Mutating a minibinder against a TetR family regulator

The target is a TetR family transcriptional regulator from Renibacterium salmoninarum.

Target sequence: MPIEPLEVVAKVMVSPPEQRGVTMLNTVIELWDSPVQPALLAVIRSAIASPDKASLLRQFLQKMLLTNALSDISGSIEDKQLRASLLISQLFGLIAARHVLKLEPIASASVDDLVQWVAPTLQRYLTGNIDD

Starting binder: DEEEEEEEEAEEDVEIGRRVAALVLDAARETIADRGLSEEGPESRRLLRGAERLAAALIFLGMARMMRQ

Here is the predicted structure of the unmutated complex.
């Protein structure tokens, strides 16, 4: 069954904080492997071409993460803003490698393999500490 | 006036959602034009359908923030 964009947010919001790295990655991969991918790529292309559109997209992504994935995590707002940008950077890098560059072996990797390798990194950004 | 500040934040979330939804639809139209796709062709219809679904979800997410208040 193809994933709906609303399911992405709902799945992350209901997961316990310690499981959000896995949940977030699974749902992002499912979204980007779905029929909406051409529209998502169009948005990326538009943001690259237009600073105003890039600014709007940045504001939206930060707001979504602060409100939905990081709202119940302890820490200052500044700490959460850094965590949000690290999450976005990791997810964007994976998406670009998999769908834009089609960089093998990432482009053909199973969801299970990607989750096993990458979700712990996302989890560290969500709930970890720099000294851990 | 914490209540007033929360209402302004919720209205801001709805507005950001609407603006990003418009960006999604505009980006799809730009792609169609840039690639010279037939506006009535299957590729254009698939792209626009995906963009419309994303746009609707973005509007709903802004409204959902207000409903959680």
């Amino acid at each position: 069954m193809p994933i709906e964009p609303l399911e992405v947010v709902a799945k992350v919001m209901v997961s316990p904080p310690e499981q959000r790295g896995v949940t977030m990655l699974n749902t992002v991969i499912e979204l980007w492997d779905s029929p909406v991918q051409p529209a998502l790529l169009a948005v990326i292309r538009s943001a690259i071409a237009s600073p105003d559109k890039a600014s709007l997209l940045r504001q939206f992504l930060q707001k979504m993460l602060l409100t939905n994935a990081l709202s119940d995590i302890s820490g200052s707002i500044e700490d959460k803003q850094l965590r949000a940008s690290l999450l976005i950077s990791q997810l964007f890098g994976l998406i670009a490698a998999r769908h834009v560059l089609k960089l093998e072996p990432i482009a053909s990797a199973s969801v299970d393999d990607l989750v096993q390798w990458v979700a712990p990194t996302l989890q560290r950004y969500l709930t970890g500490n720099i000294d851990d | 006036d914490e209540e007033e500040e929360e209402e302004e934040e919720a209205e801001e979330d709805v507005e950001i959602g609407r603006r990003v939804a418009a960006l999604v639809l505009d980006a799809a139209r730009e792609t169609i034009a840039d690639r010279g796709l037939s506006e009535e062709g299957p590729e254009s219809r698939r792209l626009l359908r995906g963009a419309e679904r994303l746009a609707a979800a973005l509007i709903f997410l802004g409204m959902a923030r207000m409903m959680r208040q």

All structures and effects on binding described here are a model's predictions, not measurements.

Step 1. Val14Ala/Gly50Ser. Val14, in the binder's first helix, makes no steady contact, while Gly50, in the second, grazes target Val36 and Ala39. The pair is predicted to have no real effect on binding, so the starting binder remains the working design. Ser50 hydrogen-bonds to the target backbone at Pro35, Val36 and Ala39 and rests against Pro38, but binder Leu47 loses target Ala39, which may offset the gain.

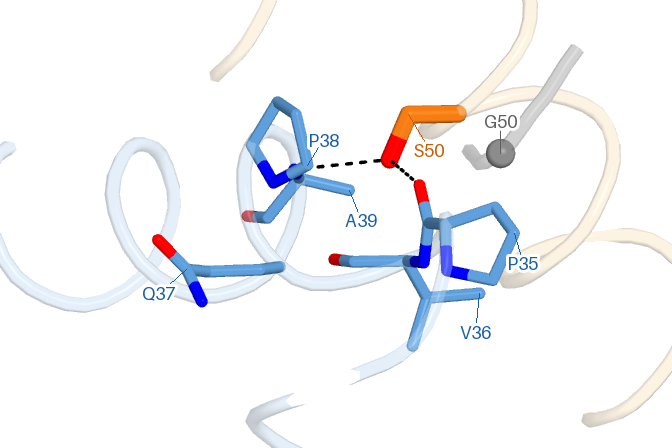
Gly50Ser beside target Pro35 to Ala39, with the old side chain gray, the new one orange and target residues blue. Here and below, any dashes link polar atoms that lie close in one sampled model; the text counts only contacts that most of the models share.

Step 2. Leu23Phe/Leu61Met. Leu23 lies against target Val43, Lys53 and Leu56, and Leu61 against target Leu6, Val9 and Met64. The variant is predicted to bind neither more tightly nor more loosely, and is set aside. Phe23 additionally reaches target Ser46 and Ala47, while Met61 keeps the leucine's partners. Both sites seem to accept these alternative hydrophobic side chains.

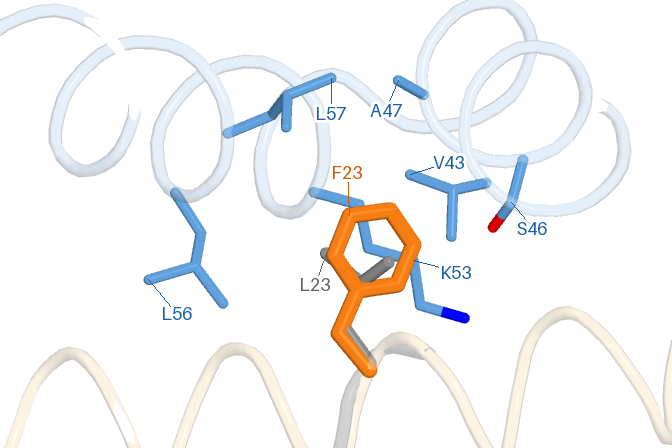
Leu23Phe with target Val43, Ser46, Ala47, Lys53 and Leu56.

Step 3. Leu54Phe. Leu54, in the second helix, sits among target Pro5, Val36, Ala39 and Leu40. Predicted binding worsens sharply. Phe54 keeps only Leu40 of these and picks up target Leu31, while the first helix loses contacts with target Val43, Ser46 and Leu56. The ring probably fits the leucine's niche poorly and unseats the neighboring helix.

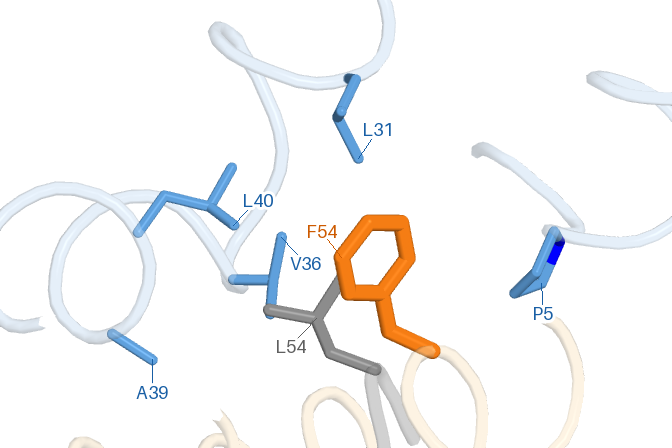
Leu54Phe with target Pro5, Leu31, Val36, Ala39 and Leu40.

Step 4. Glu9Lys/Leu54Pro. Glu9 just brushes target Lys63, and Leu54 occupies the same hydrophobic niche. The mutant's modelled binding is greatly diminished. The binder shifts on the target, Pro54 lands against target Phe60, and Lys9 has no steady partner. Proline would be expected to distort the helix and underfill the niche, although the charge reversal may also contribute.

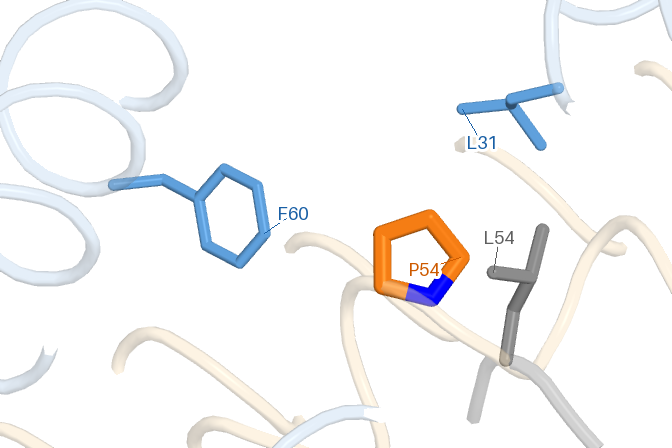
Leu54Pro with target Leu31 and Phe60, the old binder superimposed on the new pose.

Step 5. Glu12Asp. Glu12, in the first helix, makes only glancing contact with target Lys63. The prediction is essentially no change in binding, and the working design keeps Glu12. Asp12 touches the lysine just as lightly, so shortening the side chain while retaining its charge apparently costs little.

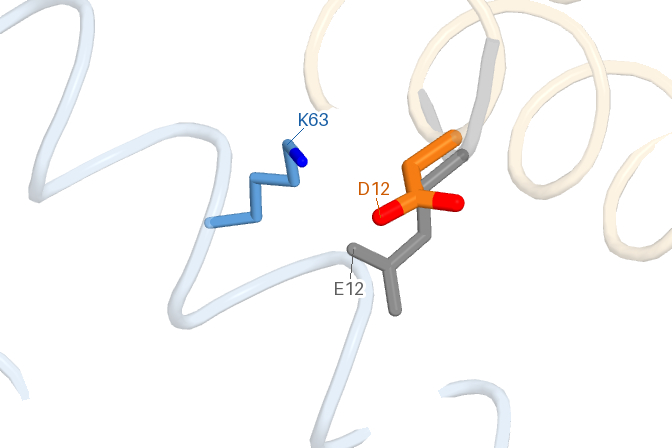
Glu12Asp near target Lys63.

Step 6. Asp13Glu/Gly50Ser. Asp13 forms a salt bridge with target Lys63, and Gly50 skims target Val36 and Ala39. The variant is expected to roughly equal the working design and is not retained. Glu13 still leans on Lys63 but trades the salt bridge for a hydrogen bond to target Thr67. Ser50 again gains its backbone bonds as Leu47 loses Ala39, so the exchanges may simply balance.

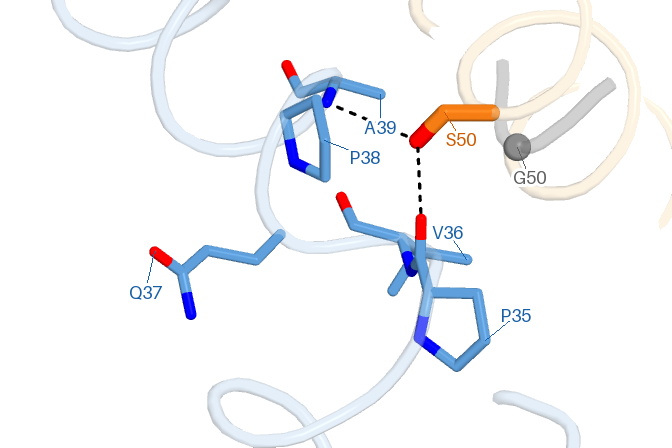
Gly50Ser alongside target Pro35, Val36, Pro38 and Ala39.

Step 7. Arg53Glu. Binder Arg53, in the second helix, forms a salt bridge with target Glu4. This mutation has no appreciable effect on computed binding and is left behind. Glu53 only grazes target Val36, while binder Glu9 now pairs with target Lys63. The original bridge is either dispensable or compensated by the new one.

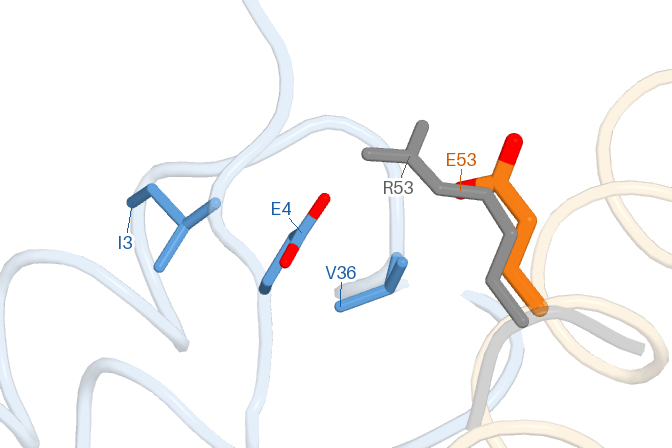
Arg53Glu with target Ile3, Glu4 and Val36.

Step 8. Ile16Leu/Gly50Ser. Ile16, in the first helix, rests on target Phe60, and Gly50 barely reaches target Val36 and Ala39. The model makes this a tighter binder, and it becomes the working design. Leu16 keeps Phe60 and extends to target Lys63, whose long aliphatic stem suits a leucine, while Ser50 bonds to the backbone as before. Ser50 brought no net gain with its earlier partners, which hints at a role for Leu16, but neither mutation is tested alone.

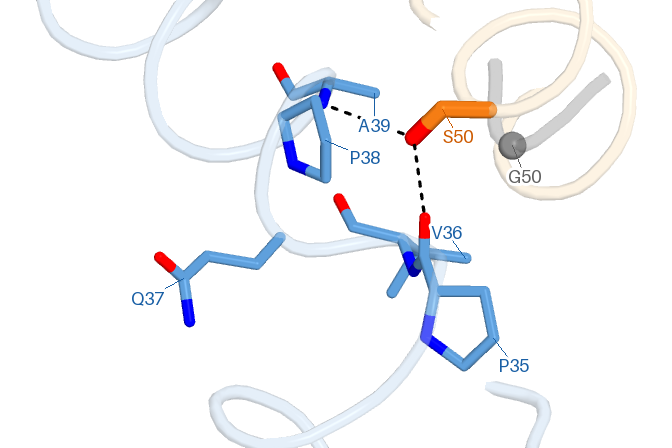
Gly50Ser and the target stretch from Pro35 to Ala39.

Step 9. Glu12Gln/Leu58Gln. In the new working design, Glu12 forms a salt bridge with target Lys63, and Leu58 lies against target Phe60. Binding is predicted to worsen. Gln12 has no steady contact, and Gln58 remains on Phe60. Losing the charge pair and placing a polar amide against an aromatic ring could each be responsible.

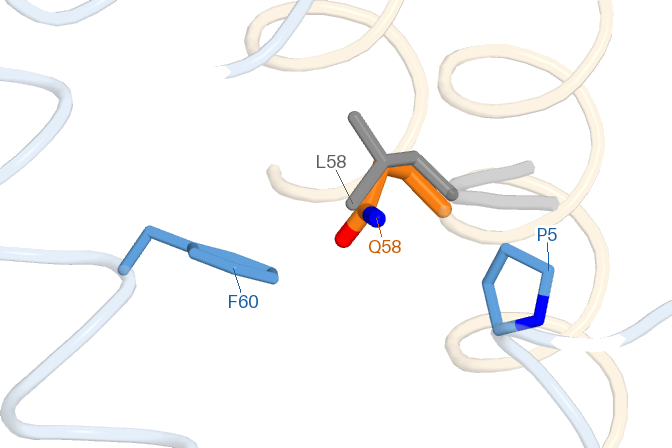
Leu58Gln with target Pro5 and Phe60.

Step 10. Ser50Phe/Leu58Tyr. Ser50 bonds to the target backbone at Pro35, Val36 and Ala39, and Leu58 contacts target Phe60. Predicted binding is severely diminished. The binder moves, putting Phe50 against target Pro5, Leu31, Val36 and Leu40, and Tyr58 against target Phe60, Lys63 and Met64. Binder Glu12 and Leu16 both lose Lys63, and Leu16 also leaves Phe60. The rings probably cannot be accommodated in the original arrangement, and Phe50 has no hydroxyl to offer the backbone.

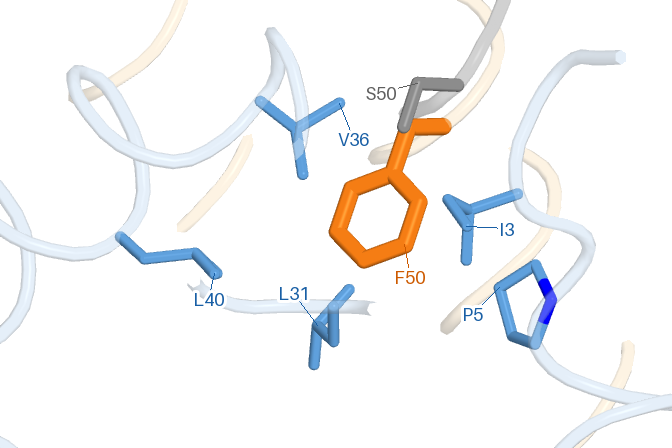
Ser50Phe with target Pro5, Leu31, Val36 and Leu40, the old binder superimposed on the new pose.

Step 11. Ala51Arg/Ala57Ser. Both alanines are in the second helix, Ala51 brushing target Ala39 and Ala57 sitting on target Pro5. The prediction is a much worse binder. Arg51 still hardly touches Ala39, Ser57 keeps Pro5 and adds a hydrogen bond to target Glu4, and binder Glu12 loses its salt bridge. These modest contact changes do not explain so large a drop.

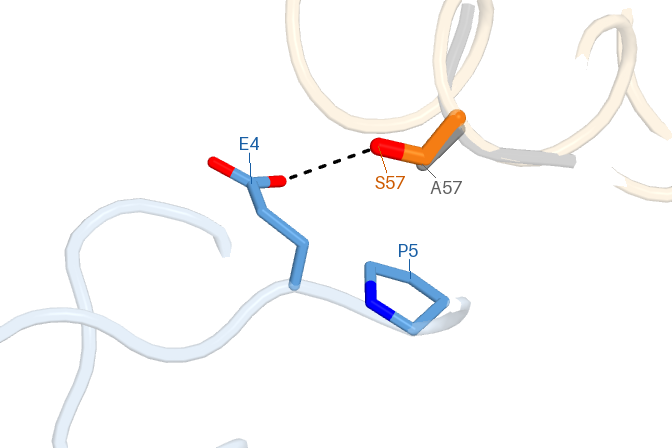
Ala57Ser with target Glu4 and Pro5.

Step 12. Val20Trp/Glu30Gln. In the first helix, Val20 contacts target Leu56 and Phe60, while Glu30 hydrogen-bonds to target Ser46 and pairs with target Lys53. The variant is expected to fall far short of the working design. Trp20 adds target Val43 and Leu57, but binder Leu23 and Val24 lose Val43, Leu23 also loses Leu56, and Gln30 has no steady partner. The indole may prop the helix away from the surface, with the lost charge compounding the damage.

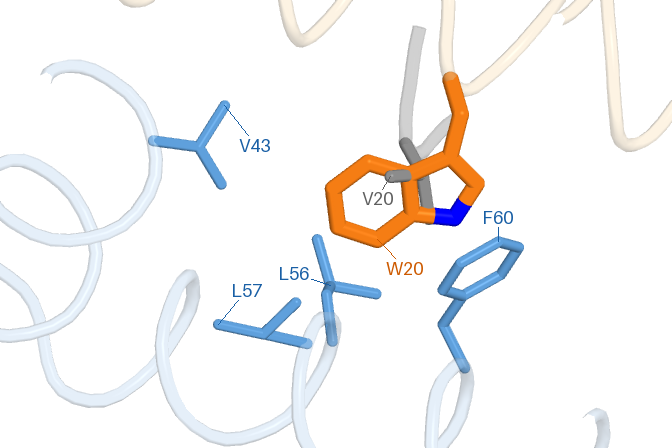
Val20Trp with target Val43, Leu56, Leu57 and Phe60.

Step 13. Asp13Asn/Leu16Tyr. Asp13 pairs with target Lys63, and Leu16 lies against that lysine and target Phe60. Together the mutations impair predicted binding. Asn13 scarcely touches Lys63, and Tyr16 turns to target Leu56 and Gln59, hydrogen-bonding to the latter. That bond presumably cannot replace both the salt bridge and the leucine's packing.

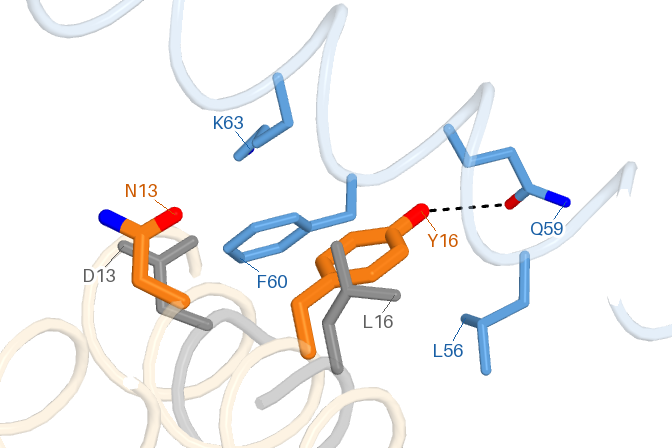
Leu16Tyr and Asp13Asn with target Leu56, Gln59, Phe60 and Lys63.

Step 14. Ala27Val. Ala27, in the first helix, touches target Ala42 and Val43. The mutation is predicted to give a tighter binder and is carried into the working design. Val27 keeps both partners and also reaches target Ser46 and Lys53. Its extra methyl groups probably fill space the alanine left empty, outweighing the loss of binder Glu30's hydrogen bond to Ser46.

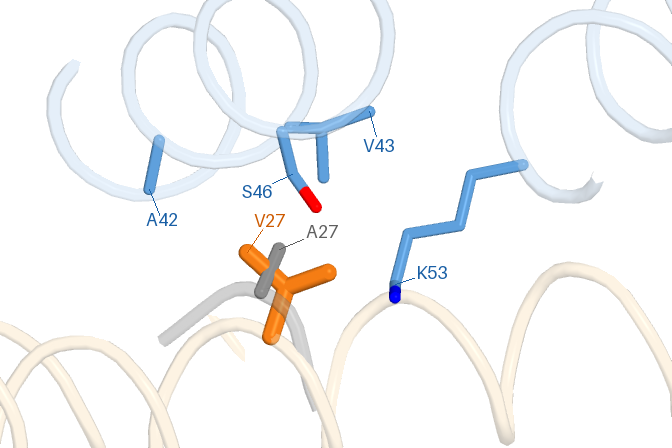
Ala27Val with target Ala42, Val43, Ser46 and Lys53.

Step 15. Arg53Met/Phe60Leu. Binder Arg53 now rests on target Pro35, and binder Phe60 on target Pro5. Modelled binding holds, and the working design is unchanged. Met53 contacts target Pro2, Pro35 and Val36, while Leu60 keeps Pro5. As in step 7, position 53 appears not to need a positive charge, and an aliphatic side chain seems adequate at 60.

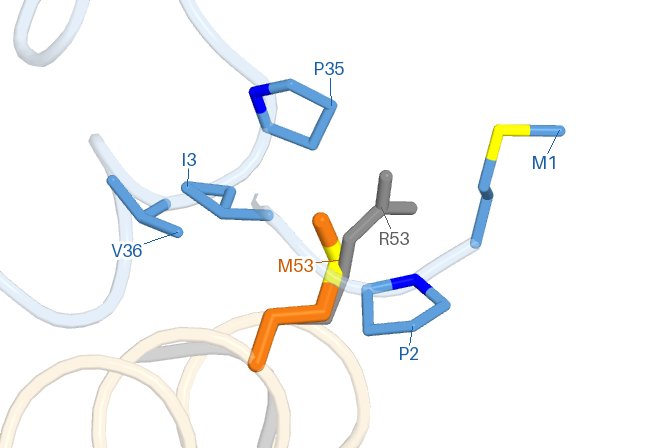
Arg53Met with target Pro2, Pro35 and Val36.

Step 16. Arg19Glu/Leu61Phe. Arg19 lies along target Leu56, and Leu61 contacts target Val9, Phe60 and Met64. The mutant's predicted binding is greatly diminished. Glu19 keeps Leu56, but Phe61 loses target Phe60, and binder Asp13 and Leu16 lose target Met64 and Gln59, respectively. A rigid ring may fit less well at 61 than the flexible methionine of step 2, though the charge reversal at 19 could matter as much.

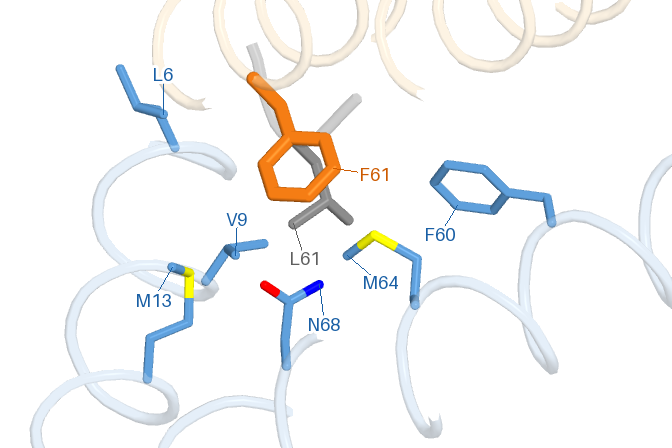
Leu61Phe with target Val9, Met13, Phe60 and Met64.

The best design is that of step 14, which carries Ile16Leu/Ala27Val/Gly50Ser. It is predicted to bind better than the starting binder, with a confidently modelled interface.

Final sequence: DEEEEEEEEAEEDVELGRRVAALVLDVARETIADRGLSEEGPESRRLLRSAERLAAALIFLGMARMMRQ

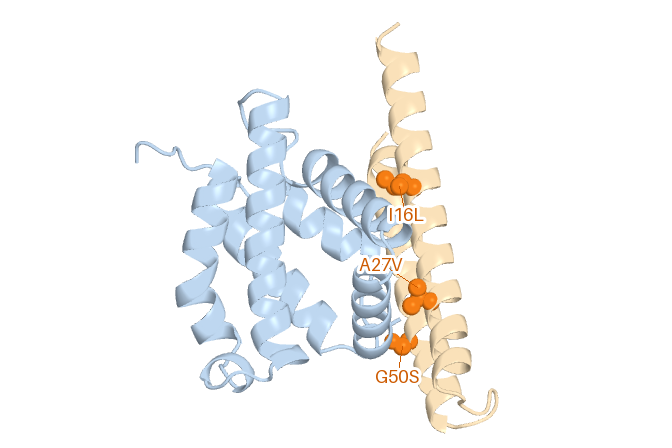
The final complex, with the target pale blue, the binder pale orange and side chains that differ from the start as orange spheres.

On this target, the predictions favor a close fit of medium-sized aliphatic side chains. On the binder's first helix, Leu16, Val20, Leu23, Val24 and Val27 cover the surface around target Val43, Leu56 and Phe60, and valine over alanine at 27 is the one gain traceable to a single mutation. On the second, Leu54 fills the niche by target Val36, Ala39 and Leu40, while Leu58 and Leu61 meet target Phe60. A small serine at 50 can bond to the target backbone, and acidic residues at 12, 13 and 30 complement target Lys63 and Lys53. Position 53 is permissive, and Phe23, Leu60 and Met61 appear tolerated.

The predictions argue most directly against phenylalanine at 54. With less certainty, since these mutations came in pairs, they disfavor proline at 54, aromatic rings at 16, 20, 50, 58 and 61, glutamine at 58, neutral amides in place of the lysine-facing acids, and the Ala51Arg/Ala57Ser and Arg19Glu/Leu61Phe combinations. A larger side chain appears to help only where it fills spare room without displacing its neighbors.